Designing a minibinder for a Burkholderiales Ap4A hydrolase

A methionine on a target loop was the landmark of this site, with binder side chains gathered around it. The target was a diadenosine tetraphosphate (Ap4A) hydrolase of the HIT family, from Burkholderiales, and the binder was a helical protein of 67 residues. Every structure and binding effect here came from a prediction model, so each is a plausible estimate and none is a measurement.

Target sequence: MAATCVLCGADDPAAVTPVCDLGPLRVVRVIDQPDYPAYWRVIWRAHVAEFSDLDAADRLRCMDVVATVERVMLEALAPAKVNLASLGNMVPHLHWHLIARHRLDAHFPQAIWAPRQRESGAGGPFTADWPAIDARIRQALGVDDGQELHLGAGA

Starting binder: SKGKLMSDETIQDMQEKMREQMALQPDEEARAEALELMKQIKTADPEEKQELMFELMRLYMQHYGPI

Modelled complex:
């Protein structure tokens, strides 16, 4: 049995909240980064280190989900940019970061992991009805708002 | 909620990687907090280890970057 990594097991409910589980991958929203409340991850289920380890169909599936989440973020938040990153230096288990940026956020124009450029800028971090954006993501991915409640029906 | 627990091997590997990176970057308060959590993890039962590892990972990512 392959060794368990931190992304193979349960998610930390203090760090992320689930958005949906599509089987081969899941979408979560990051909730422990106060400067970046508009922050989602797309996490591949199987323990695969590199994007090129996926076959073509799975690469397309992964990127279609990433693109869908990004589109909802753009429409809901009108950010200056969405940053996309797949890193995994500490946890070599394929996952993507999706982060809405504005020009006065704490790190702009650097990645959010670079040295801080400013305190929360004028206006502060994005504010939104985050559960409503999560629901739009589920809808855009073809997931019923109550899918977790319906999965027990043997779909 | 009690999902799949991290193995001791996963915990040890992550801690070793974190120690290496923290030694390269001067943030004494964050490093002290991380080392204290690591000490608590040594003597914790499996469910407590999981919660402490989550806490350590949140602290690490806030100060040292993504996993």
């Amino acid at each position: 049995m392959a060794a368990t990594c931190v992304l193979c097991g349960a998610d930390d409910p203090a760090a992320v909240t689930p958005v949906c589980d599509l089987g081969p991958l899941r979408v979560v929203r990051v909730i422990d980064q106060p400067d970046y409340p508009a922050y989602w991850r797309v996490i591949w289920r199987a323990h695969v280190a590199e994007f090129s380890d996926l076959d073509a169909a799975d690469r397309l599936r992964c990127m279609d989900v990433v693109a869908t989440v990004e589109r909802v973020m753009l429409e809901a938040l009108a950010p200056a940019k969405v940053n996309l990153a797949s890193l995994g230096n500490m946890v070599p288990h394929l996952h993507w970061h999706l982060i809405a940026r504005h020009r006065l956020d704490a790190h702009f124009p650097q990645a959010i992991w670079a040295p801080r450029q400013r305190e929360s800028g004028a206006g502060g971090p994005f504010t939104a009805d985050w559960p409503a954006i999560d629901a739009r993501i589920r809808q855009a991915l073809g997931v019923d708002d109550g899918q977790e409640l319906h999965l027990g029906a043997g779909a | 909620s009690k999902g799949k627990l991290m193995s001791d091997e996963t915990i040890q590997d992550m801690q070793e990687k974190m120690r290496e990176q923290m030694a390269l970057q001067p943030d004494e308060e964050a490093r002290a907090e991380a080392l204290e959590l690591m000490k608590q993890i040594k003597t914790a039962d499996p469910e407590e280890k999981q919660e402490l590892m989550f806490e350590l990972m949140r602290l690490y990512m806030q100060h040292y970057g993504p996993i």

That methionine was the target's M90, approached by the binder's first helix, third helix and tail. The binder also lay along the target's N-terminal loop, from T4 to A15. Each step was compared with the incumbent, the best design up to that point.

Step 1. The first edit was M to R at position 61, on the third helix, where methionine only grazed the target's R41. It was predicted to be beneficial and was carried forward. The arginine formed a salt bridge with the target's D32, probably putting a little-used position to work against a negative charge.

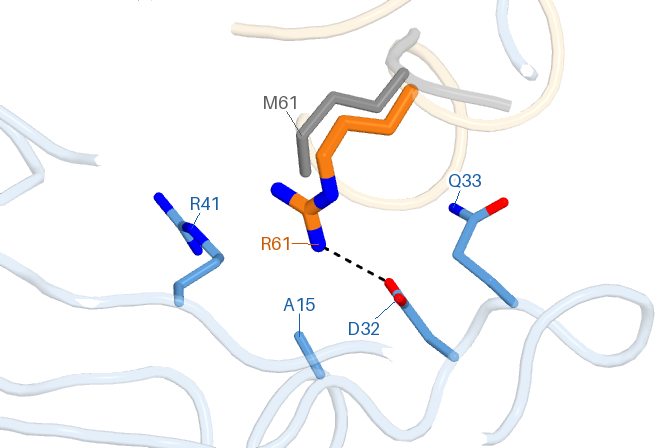
M to R at position 61 near target D32 and R41, with the old side chain gray, the new one orange and target residues blue. Throughout, dashed lines are the polar contacts of just the one model drawn; the text follows the consensus of the predictions, so the two can differ.

Step 2. Next came L to R at position 35, a second-helix site with no lasting target contact. By the model, this variant was far less likely to bind. The arginine found no partner either, yet the binder's M14 lost the target's V91 and its K17 lost M90. Perhaps a charge here disturbed the packing of the binder's own helices.

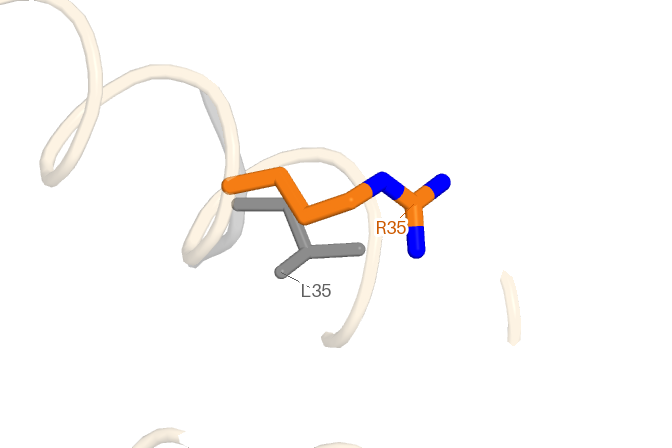
L to R at position 35, with no target residue near enough to draw.

Step 3. The edit M to L at position 6 replaced a loop residue resting on the target's V6. The prediction was neutral, and the incumbent stayed. Leucine kept that contact, suggesting that either hydrophobic side chain could cover the valine.

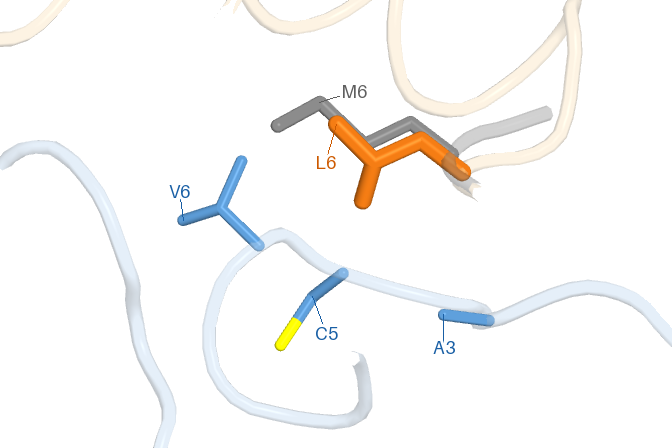
M to L at position 6 beside target A3, C5 and V6.

Step 4. With R to E at position 58, the binder gave up a third-helix arginine that formed a salt bridge with the target's D12 and lay against A14 and A15. This was predicted to be strongly deleterious. The model could not place the binder reliably, plausibly because glutamate turned attraction to the aspartate into repulsion.

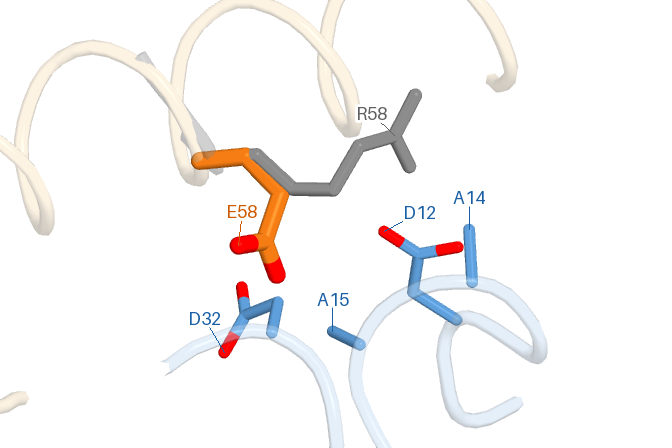
R to E at position 58, overlaid on the incumbent's pose, near target D12, A14 and A15.

Step 5. This step combined Q to D at position 21, F to L at 54, Y to N at 60 and P to L at 66. The binder's Q21 and Y60 had touched the target's M90, its F54 had covered D11 and D12, and its P66 had met L87 and W113. The variant was much less likely to bind, by the model. No dependable placement emerged, and no single edit could be blamed.

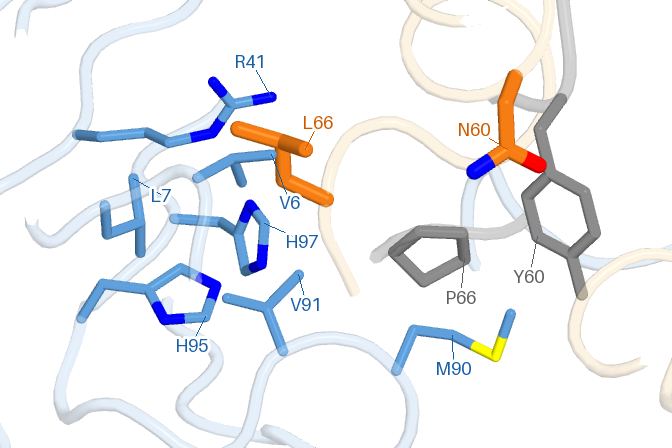
P to L at position 66 and Y to N at 60, with target M90, V91 and H95.

Step 6. Here F to L at position 54 was tried alone, removing the third-helix ring that covered the target's D11 and D12. The predicted effect was severely deleterious. Leucine reached only D12, the binder shifted, and its K17 and Q21 lost interactions with the target's M90. A broad, flat ring probably helped seat the whole binder.

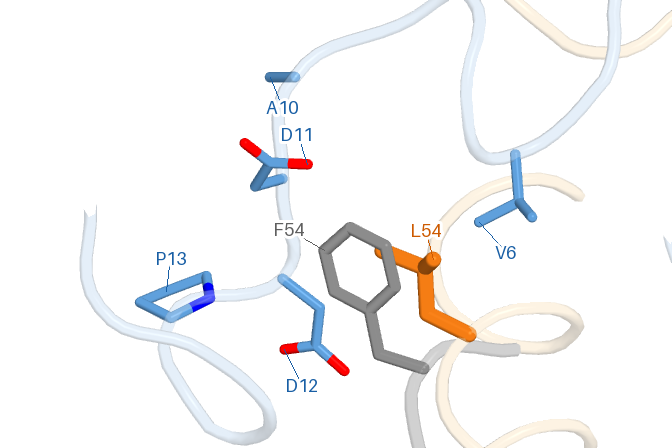
F to L at position 54 beside target D11, D12 and P13.

Step 7. The edits were K to I at position 4, Q to L at 50, F to Q at 54 and M to A at 57. The old residues had, respectively, touched the target's G9, brushed A10, covered D11 and D12, and leaned on V6. Together they were predicted to be highly deleterious. The binder's position became uncertain, with the lost ring one suspect among several.

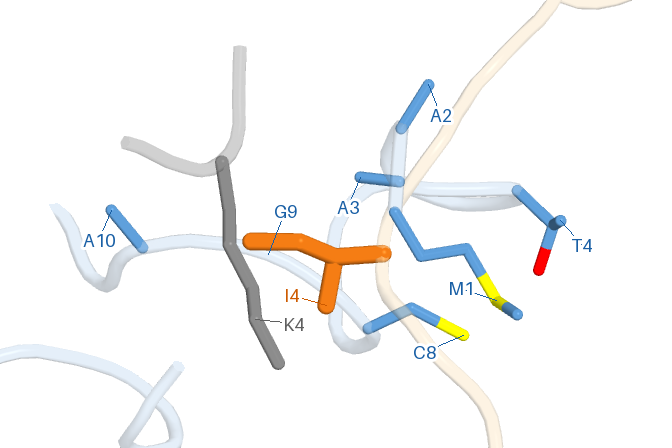
K to I at position 4, overlaid on the incumbent's pose, near target G9 and A10.

Step 8. The edit F to Y at position 54 added a hydroxyl to the ring over the target's D11 and D12. By the model, the variant was less likely to bind. Tyrosine kept both contacts and added a hydrogen bond to the target's A10 backbone, so the local contacts did not explain the decline. Possibly the bond failed to repay the cost of taking the hydroxyl out of water.

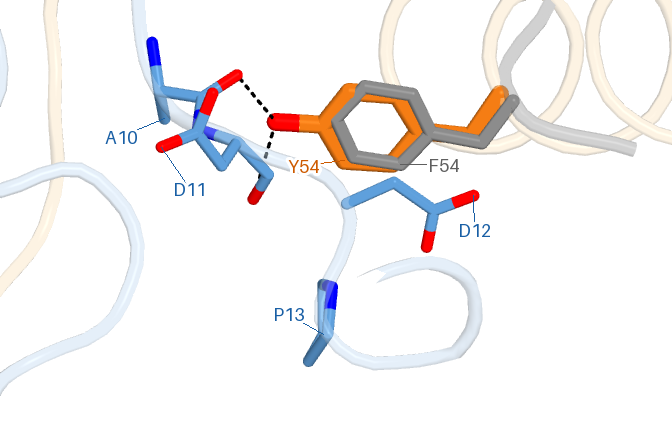
F to Y at position 54 beside target A10, D11 and D12.

Step 9. On the first helix, T to L at position 10 replaced a residue that touched the target's C5 and hydrogen-bonded to the backbone of A3 and T4. The edit was predicted to be neutral and was not kept. Leucine lay against the target's C5 and V6, and this hydrophobic contact may have offset the lost hydrogen bonds.

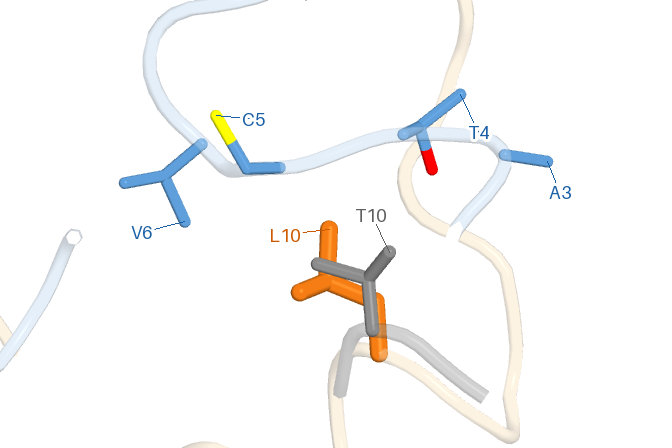
T to L at position 10 among target A3, T4, C5 and V6.

Step 10. The edit K to V at position 4 changed a loop residue lying against the target's G9. The variant was about as likely to bind, by the model, so the incumbent remained. Valine settled on the target's A2 and A3, suggesting that this loop position could trade partners and needed no charge.

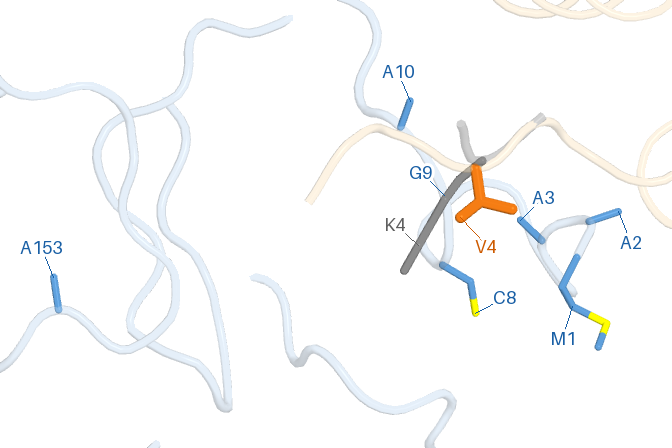
K to V at position 4 near target A2, A3 and G9.

Step 11. This step joined S to D at position 1, L to A at 5, K to E at 17 and I to V at 67. The binder's S1 had skimmed the target's A10, and its L5 had paired backbones with A3. Its K17 had hydrogen-bonded to the target's M90 backbone, while its I67 held M90 and V91 through side chain and backbone. The set was predicted to be very deleterious, leaving no trustworthy arrangement. The added negative charge may have suited this acidic site poorly, though it was not tested alone.

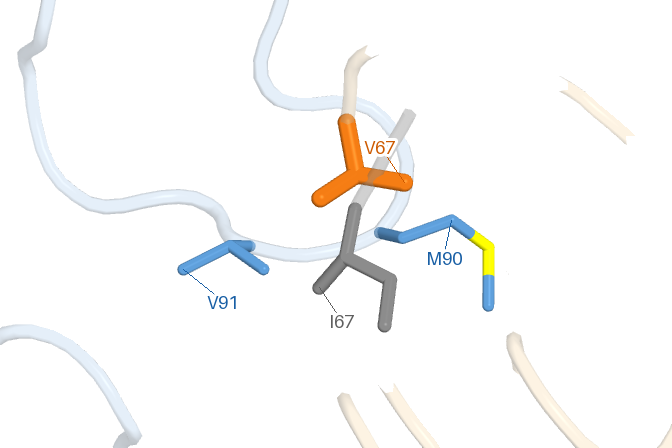
I to V at position 67 beside target M90 and V91.

Step 12. The edits were F to Q at position 54, R to Q at 58, R to Q at 61 and I to F at 67. The first two old residues had shared the target's D12, the third had paired with D32, and the fourth had held M90 and V91. The model made binding far less likely and found no convincing orientation. Losing the ring and both salt-bridging arginines together was a plausible cause.

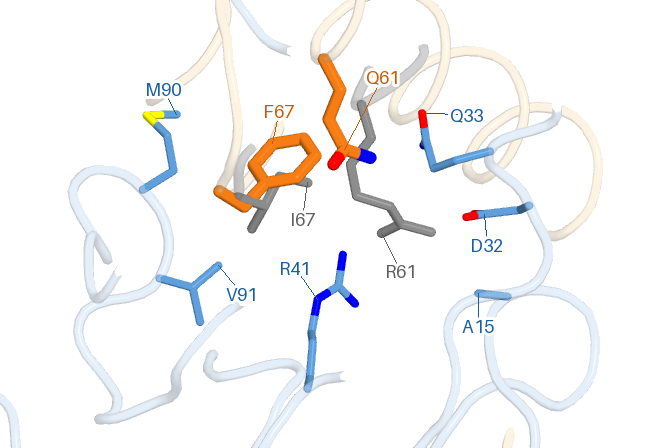
I to F at position 67 and R to Q at 61, with target D32, M90 and V91.

Step 13. The edit R to K at position 58 kept the charge of the residue that met the target's D12, A14 and A15. It was predicted to be sharply deleterious. Lysine lost all those partners and only brushed the target's D32. Charge alone seemed insufficient, and arginine's reach and flat, hydrogen-bonding tip probably mattered.

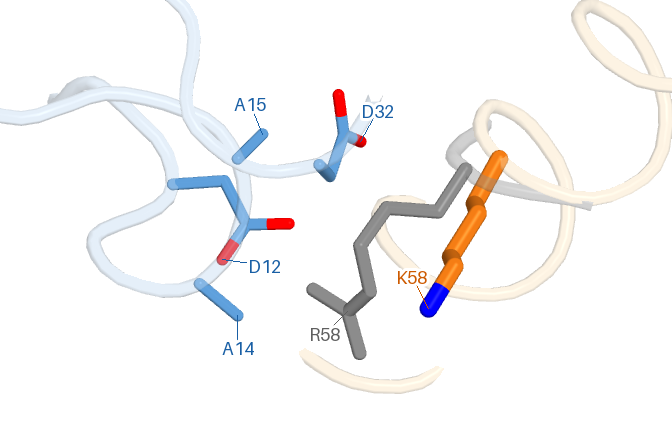
R to K at position 58 near target D12, A14, A15 and D32.

Step 14. This variant carried S to E at position 7, R to L at 58, R to M at 61 and I to V at 67. The serine had grazed the target's A3, the arginines had paired with D12 and D32, and the isoleucine had held M90 and V91. It was much less likely to bind, by the model, and its placement was unresolved. Hydrophobic side chains could not form salt bridges, which may have contributed.

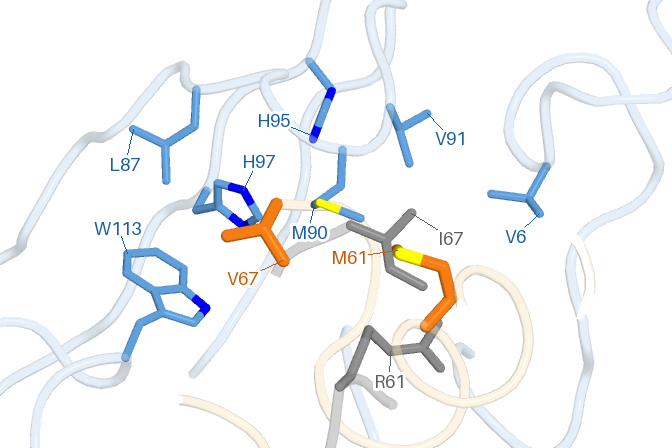
I to V at position 67 and R to M at 61, with target M90, V91 and H95.

Step 15. Here the edits were K to N at position 17, M to I at 18, F to Q at 54 and P to K at 66. The lysine had hydrogen-bonded to the target's M90 and the methionine had brushed it, while the ring covered D11 and D12 and the proline met L87 and W113. The prediction was strongly deleterious. Without a reliable model of the complex, the individual effects remained unclear.

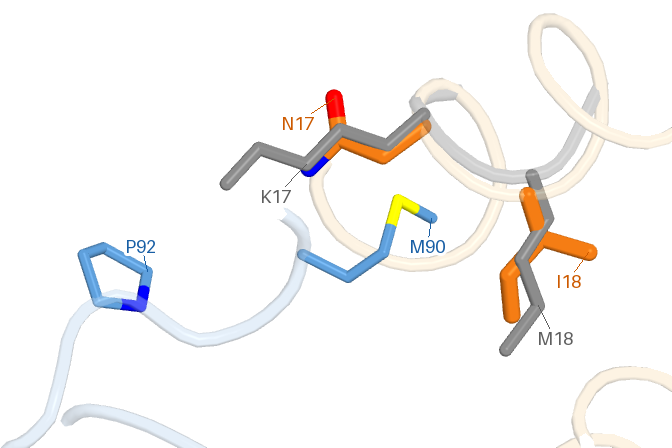
K to N at position 17 and M to I at 18, overlaid on the incumbent's pose, near target M90 and P92.

Step 16. The next set was L to K at position 5, Q to N at 50, F to Y at 54 and R to N at 58. The old residues had met the target at the A3 backbone, lightly at A10, at D11 and D12, and at D12, A14 and A15, respectively. By the model, binding became far less likely, with no secure fit. The edit at 54 had been deleterious alone, and asparagine at 58 probably could not replace the salt bridge.

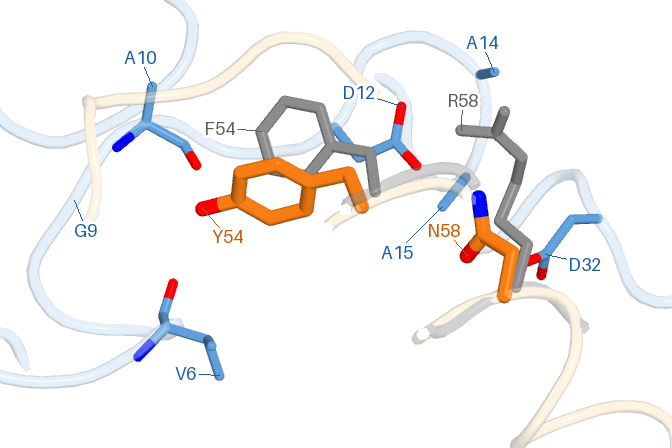
R to N at position 58 and F to Y at 54, overlaid on the incumbent's pose, near target A10, D12 and A15.

Step 17. This step brought K to Y at position 4, R to K at 58, R to L at 61 and I to S at 67. The old residues had engaged the target's G9, D12, D32 and the M90–V91 pair, in that order. These edits were predicted to be heavily deleterious, and the binder's location was doubtful. Lysine at 58 had caused a large predicted loss alone and may have been enough here.

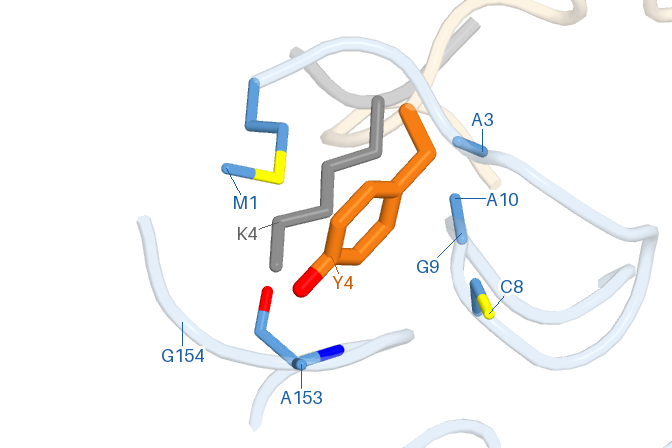
K to Y at position 4, overlaid on the incumbent's pose, near target C8, G9 and A10.

Step 18. The edits were K to R at position 4, M to I at 18, R to Q at 31 and F to W at 54. The lysine had touched the target's G9, the methionine had grazed M90, the arginine had no regular partner, and the phenylalanine had covered D11 and D12. The variant was more likely to bind, by the model, and became the incumbent. The binder's W54 spread across the target's A10 through P13, and its R4 made a backbone hydrogen bond with A10. Its I18 and Q31 gained no partners, and its I67 lost the backbone bonds to the target's M90 and V91. The wider ring was an attractive explanation, but no edit was isolated.

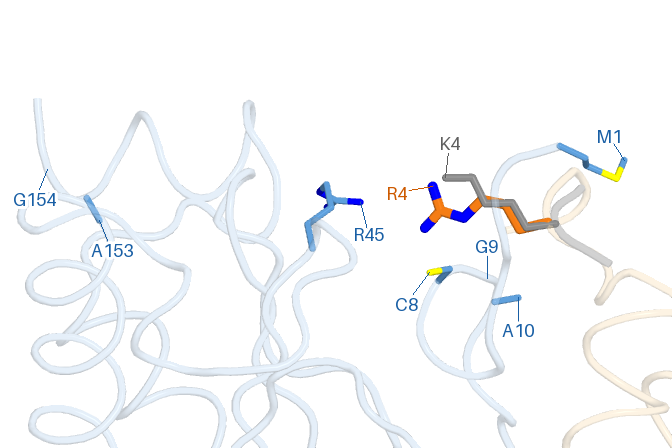
K to R at position 4 near target C8, G9 and A10.

The best design overall carried the edits from steps 1 and 18. By the model, it was far more likely to bind than the starting design, and its interface was predicted with confidence.

Final binder: SKGRLMSDETIQDMQEKIREQMALQPDEEAQAEALELMKQIKTADPEEKQELMWELMRLYRQHYGPI

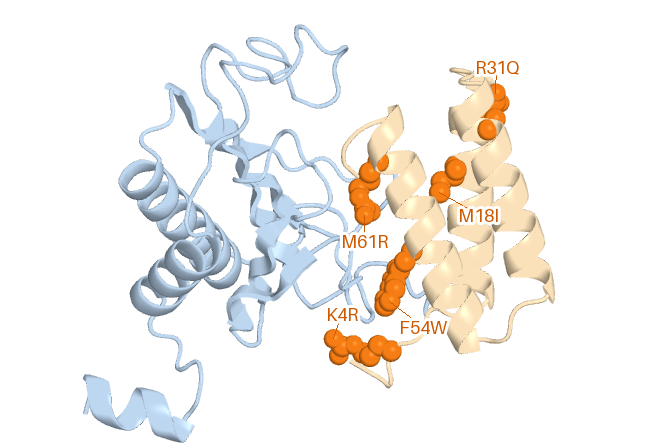
The final complex, with the target pale blue, the binder pale orange and side chains that differ from the start as orange spheres.

For this target, the predictions favored arginines at binder positions 58 and 61, facing the target's D12 and D32. At binder position 54 they favored a large aromatic ring over the target's A10 to P13, either phenylalanine or, with its companion edits, tryptophan. The best design also covered the target's V6 with its M6, M14 and M57, surrounded M90 with its M14, K17, Q21, Y60 and I67, and set its P66 against the target's I112 and W113, though most of those positions were never varied alone. Binder positions 4, 6 and 10 tolerated the single hydrophobic replacements tried. The predictions argued against lysine or glutamate at 58, leucine or tyrosine at 54, and arginine at 35, even though that position lay away from the interface.